Scientist: How does a small protein cover a site where leucines, a valine and a tryptophan lie among charged side chains? The target is a Fido domain-containing protein from an Actinomycetes bacterium.

Target sequence: MSSDPRIRYIDIEDIASLIAHLGIGPIRDVGLIESSLHRPRAVVFGMETYPDLLEKAAALLHSLARNHALFDGNKRIAWASMVLFLRLNGLRVRANTLENLEFMLECARGDLELEQITDWLREHSDPVA

Starting binder, 63 residues: MREELRKEYEEELKKAREEAKSEEIREFLEKLTEESFEELAKLKKKPIFKYFDFETFIMAIFL

In silico complex, binder last:
Amino acid sequence: MSSDPRIRYIDIEDIASLIAHLGIGPIRDVGLIESSLHRPRAVVFGMETYPDLLEKAAALLHSLARNHALFDGNKRIAWASMVLFLRLNGLRVRANTLENLEFMLECARGDLELEQITDWLREHSDPVA
Amino acid sequence: MREELRKEYEEELKKAREEAKSEEIREFLEKLTEESFEELAKLKKKPIFKYFDFETFIMAIFL
């Protein structure tokens, strides 16, 4: 369970809305969606595995980008969910289209470990003004 | 607003095409067209996408 009750997490209704508006999916394995949505809240030995907001965002992105939960649009749902998560919590990604594209292709290929994804987000995320 | 979005789209595509380093990225960027902009403009009006800046929004649509 998250230690900060003010953090807004992505839920299945958010995913369903993104799927509907982006025209992606359908969901292949709802259990994989639920697993991905829970990752940011993961707790081991009474401590959050991903205590920092950007670590939570990276965990969400990494899971959705790679677990093939949708028949189509796995990169798009991973990206959109992560961006929405950050935005609902007062942060925004600040990178140009090429930087975003290169990052996501590396992430989806499995070329980036979770720490590297977190580092990218630290370099390319700003508070919303 | 629509004209500002079009200018943003065209400027980002031009910059990305000039700077792209891989064939995969170049092929992605070559598929983006005026028809793709029309799709982007329609979806930008949906409330959930108010949380997306242009650069993050184009990724959500076309990635």

Colleague: It has to bury nonpolar surface without stranding charges. All the structures and binding effects here are computed, not measured. Each variant mutates the parent, meaning the best binder so far.

Scientist: Binder K15 grazes target N96, and L63 rests against target K75 and M104. How do K15N and L63F affect recognition?

Colleague: Predicted recognition looks essentially the same, so the parent stays. N15 has no steady partner. F63 also reaches target L101 and L105, suggesting room for a larger hydrophobe.

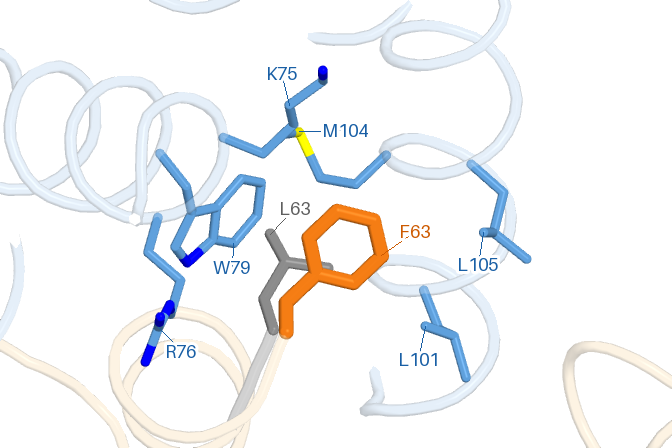
L63F near target K75, L101, M104 and L105, with the old side chain gray, the new orange and the target blue. Here and below, any dashes link polar atoms that lie close in one sampled model; the text goes by what most predictions agree on, which may be fewer bonds.

Scientist: A16 skims target L98. T56 touches target W79, V83 and V93, with a backbone hydrogen bond to W79. Is A16V with T56Q better, worse or a tie?

Colleague: A predicted tie, and neither is kept. V16 meets target T97, while Q56 preserves the threonine's contacts, perhaps because a backbone bond needs no particular side chain.

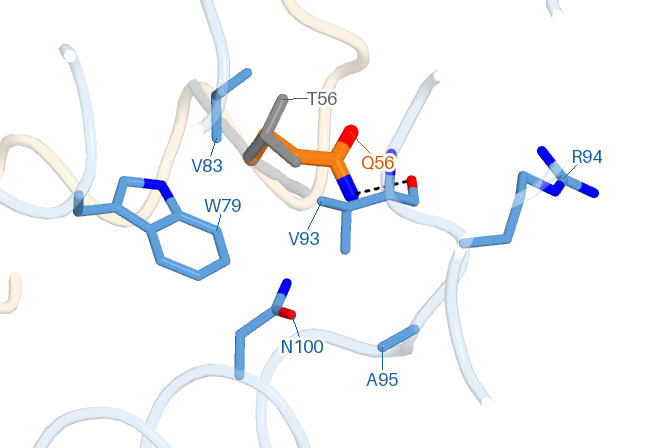
T56Q beside target W79, V83 and V93.

Scientist: F52 lies against target A80 and V83, and D53 brushes target R92 and V93. After F52Y and D53S, is binding more or less avid?

Colleague: Less avid, the predictions suggest. Y52 touches target V83 and L84 and hydrogen-bonds to the A80 backbone, while S53 has no lasting contact. Burying a hydroxyl may be costly, or the charge may be missed.

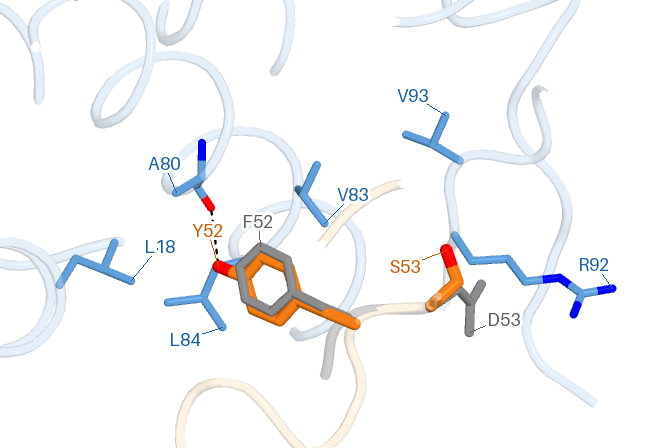
F52Y and D53S near target A80, V83, L84 and R92.

Scientist: M59 nestles among target W79, N100, L101 and M104. Does M59H, with L63Y beside target K75 and M104, strengthen the grip or weaken it?

Colleague: It greatly weakens the predicted grip, leaving no reliable pose. Both add polar groups to largely greasy surroundings, a plausible cause.

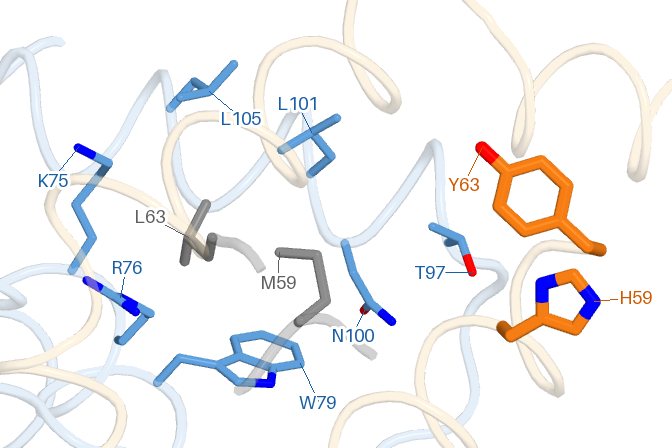
M59H and L63Y laid onto the parent's pose, near target K75, W79 and L101.

Scientist: E24 touches target L105 and forms a salt bridge with R109. A60 grazes target L22, R76, W79 and A80. What do E24K and A60E do to recognition?

Colleague: Predicted recognition suffers badly, and the binder's placement becomes uncertain. Lysine could repel target R109, and glutamate could be stranded against nonpolar surface.

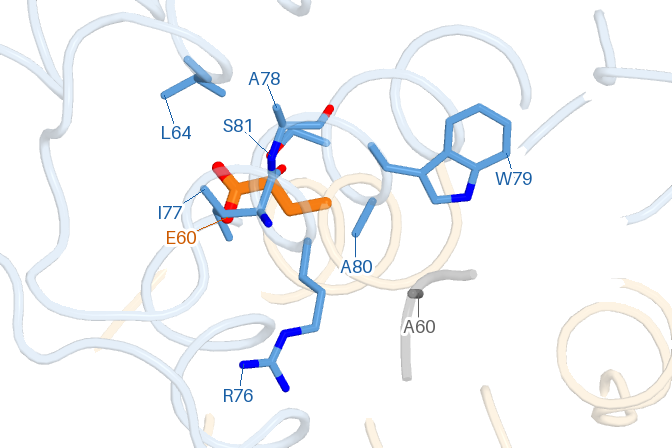
A60E overlaid on the parent's pose, near target R76, W79 and A80.

Scientist: Y51 contacts target L84, R87 and L88. How would you tag Y51W with L63R, again beside target K75 and M104?

Colleague: Far worse in prediction, with no trustworthy arrangement. Arginine would bring positive charge near target K75 and R76, though the bulkier tryptophan may contribute.

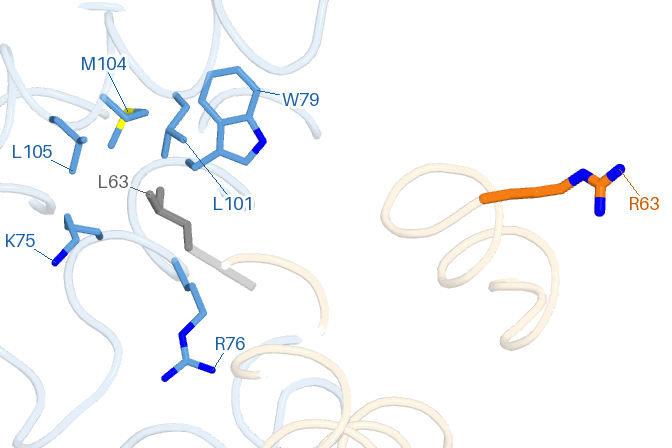
L63R overlaid on the parent's pose, near target K75, R76 and M104.

Scientist: E24V replaces the partner of target R109, and L63A the neighbor of target M104. More avid or less?

Colleague: Much less, by the modelling, and no convincing complex emerges. Valine cannot form the salt bridge, and alanine probably leaves hydrophobic surface uncovered.

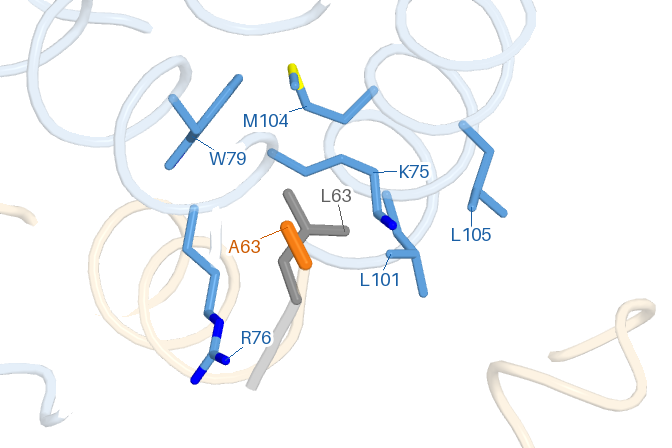
L63A near target K75, W79 and M104.

Scientist: And the grip when E24V accompanies F52H, changing the ring against target A80 and V83?

Colleague: It is predicted to weaken sharply, without a dependable pose. Histidine may be too polar there. Every variant lacking E24 has fared badly, though each carries another mutation.

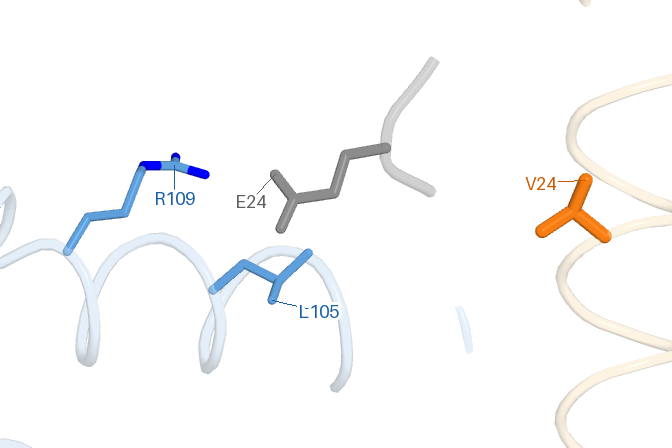
E24V laid onto the parent's pose, beside target L105 and R109.

Scientist: D53 lies at the edge of target R92 and V93, and E55 against target N96. What happens to recognition with D53G and E55L?

Colleague: It falls steeply in the predictions, and the docking is unresolved. Glycine may loosen the binder's loop, and leucine may suit the polar asparagine poorly.

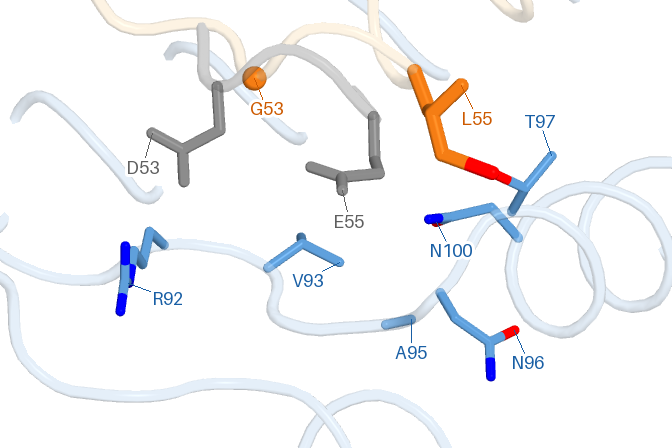
D53G and E55L near target R92, V93 and N96.

Scientist: Better, worse or tie for A60N, near target L22 and A80, with L63Y, near target M104?

Colleague: Predicted to be far worse, with no credible binding mode. Asparagine may be hard to bury. Since phenylalanine was tolerated at 63, tyrosine's hydroxyl is also suspect.

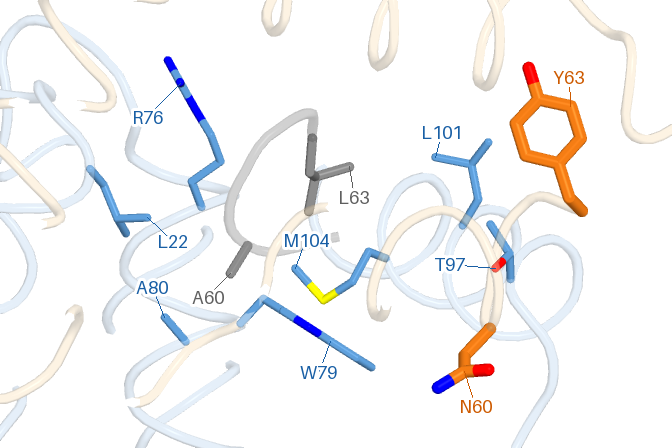
A60N and L63Y overlaid on the parent's pose, near target L22, W79, A80 and M104.

Scientist: A16 and D53 only brush the target, at L98 and at R92 and V93 respectively. How avid is binding after A16R and D53L?

Colleague: Far less avid, as computed, and the orientation is unclear. Such light contacts hardly explain it, although losing an acid near target R92 could matter.

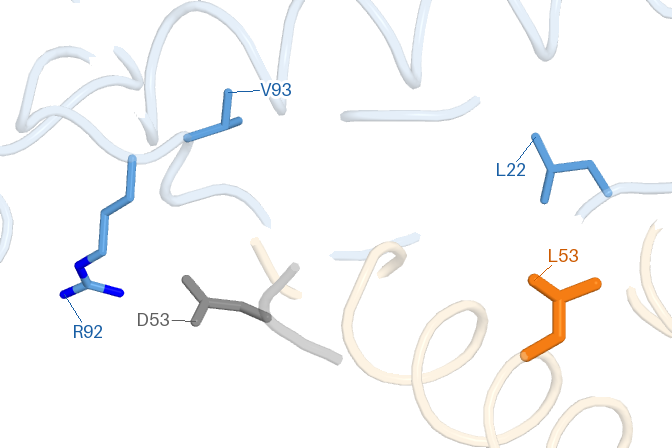
D53L laid onto the parent's pose, near target R92 and V93.

Scientist: What about the grip with A16V, again near target L98, and K50R, where the lysine has no steady partner?

Colleague: The predicted grip strengthens greatly, and this becomes the parent. V16 sits against target T97, and R50 grazes target R87. Valine may fit snugly, but it also appeared in a tie, so neither mutation earns sole credit.

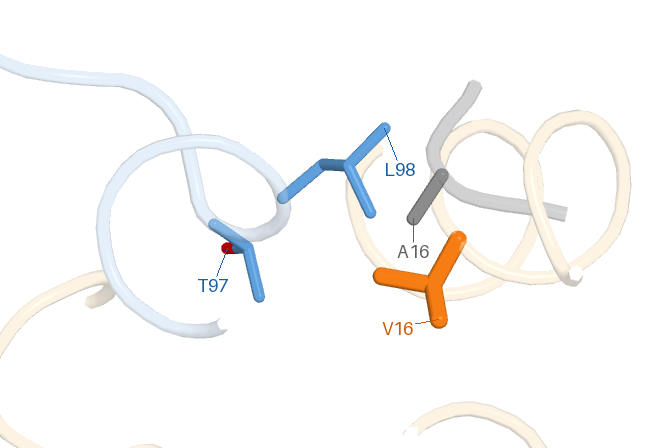
A16V beside target T97 and L98.

Scientist: A60 still skims target L22 and its neighbors, and F62 skims target R76. How does recognition respond to A60L and F62L?

Colleague: Predicted recognition improves, and both carry forward. L60 and binder L43 now press against target L22, while L62 lightly meets target T97 and L101. Leucine at 60 plausibly fills a nonpolar gap that glutamate and asparagine would not suit.

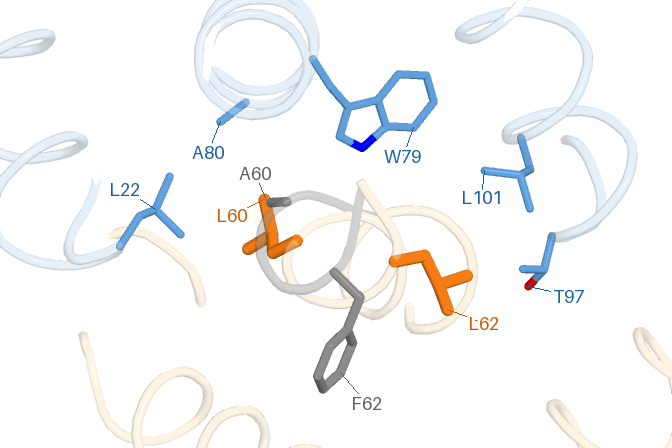
A60L and F62L near target L22, A80, T97 and L101.

Scientist: V16 touches target T97, and L43 target L22. Your tag for V16T with L43W?

Colleague: Worse, as predicted. T16 shifts to target L98. W43 keeps target L22 and hydrogen-bonds to the H21 backbone, but binder D53 loses a salt bridge the parent makes with target R92. The larger ring may displace the binder.

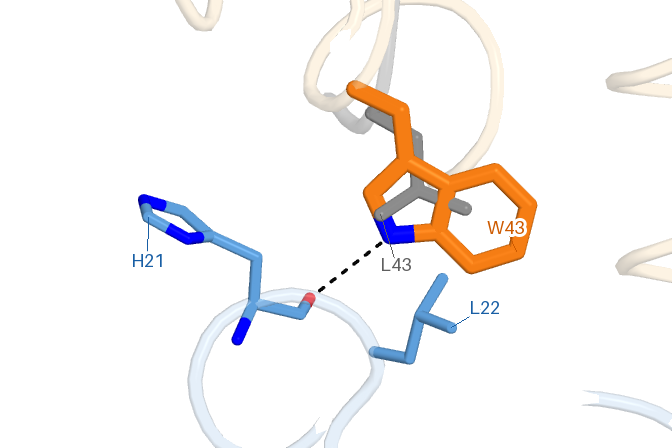
L43W beside target H21 and L22.

Scientist: Besides that D53 bridge, the parent has L63 against target K75, R76, W79 and M104. Are D53Y and L63E more avid or less?

Colleague: Much less in the model, which settles on no clear pose. Tyrosine forfeits the bridge, and glutamate, despite nearby positive charges, probably cannot replace leucine's packing.

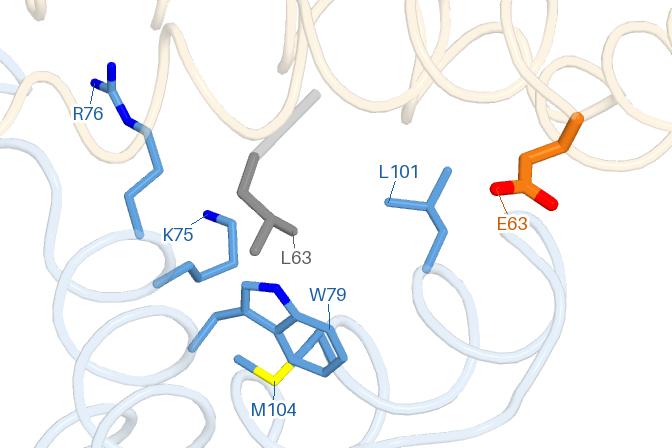
L63E overlaid on the parent's pose, near target K75, R76, W79 and M104.

Scientist: E39 grazes target H21 and L22, and F57 has no stable target contact. Do E39R and F57I tighten or loosen the grip?

Colleague: They tighten the predicted grip, giving a new parent. Yet R39 approaches the like-charged target R76, and I57 also lacks a steady partner, so their contacts don't explain the gain.

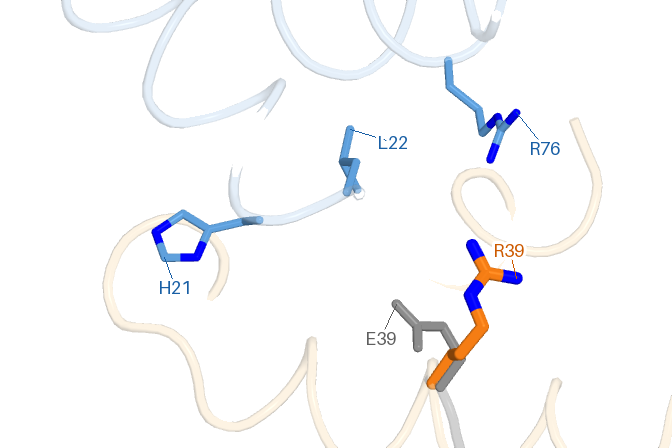
E39R near target H21, L22 and R76.

Scientist: R6 makes no lasting target contact, and V16 adjoins target T97. What is the effect of R6K and V16K on recognition?

Colleague: Computed recognition suffers greatly. K6 remains unengaged. K16 touches target T97 and L98, while binder E12 loses its hydrogen bond and packing with T97. The long, charged side chain may disrupt that corner.

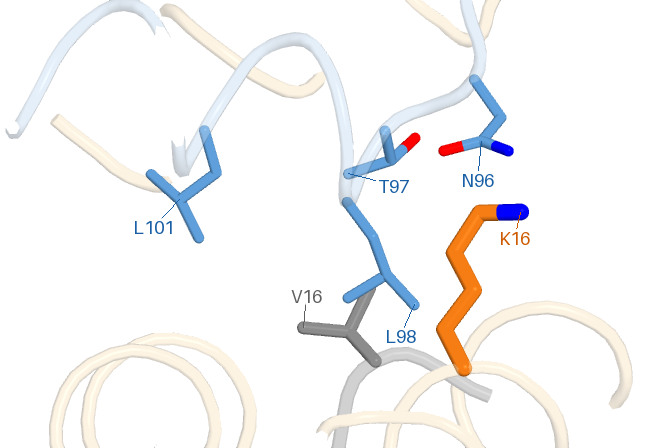
V16K beside target T97 and L98.

Scientist: F28 covers target L101 and L105, and Y51 leans on target R87. Better, worse or tie for F28M with Y51G?

Colleague: Better in prediction, and both are kept. M28 retains the leucine contacts, while G51 hardly reaches target R87. Methionine may conform more easily, or glycine may relax the loop.

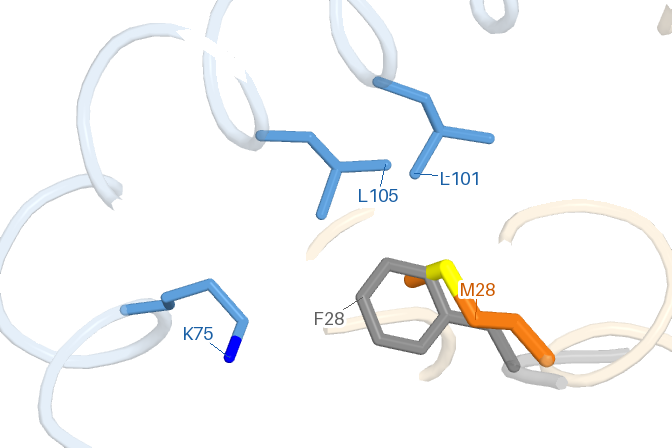
F28M beside target L101 and L105.

Scientist: Which design is best overall?

Colleague: That one, carrying A16V, F28M, E39R, K50R, Y51G, F57I, A60L and F62L. It is predicted to bind far better than the start, with a confidently modelled interface.

Final binder: MREELRKEYEEELKKVREEAKSEEIREMLEKLTEESFERLAKLKKKPIFRGFDFETIIMLILL

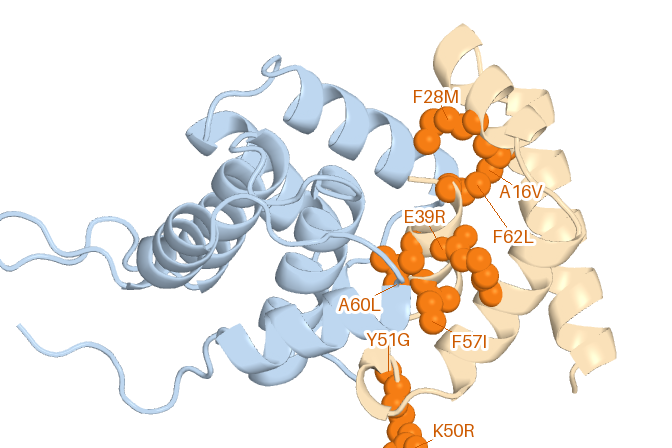
The final complex, with the target pale blue, the binder pale orange and the changed side chains as orange spheres.

Scientist: So what does this target want?

Colleague: The predictions favor broad hydrophobic coverage. Binder M59 and L63 cover target W79 and M104, while I25, M28 and L62 meet target L101. Binder L43, F49 and L60 surround target L22, I48 meets target L18, and F52 and T56 lie against target V83. A small nonpolar residue such as valine suits binder position 16, beside target T97.

At the edges, they favor acids at binder 24 and 53, facing target R109 and R92, and the hydrogen bond from binder E12 to target T97. They disfavor losing those acids, shrinking L63, long positive side chains at 16, and polar or charged groups at 52, 59, 60 and 63. Because the mutations come in pairs, each individual preference remains an inference.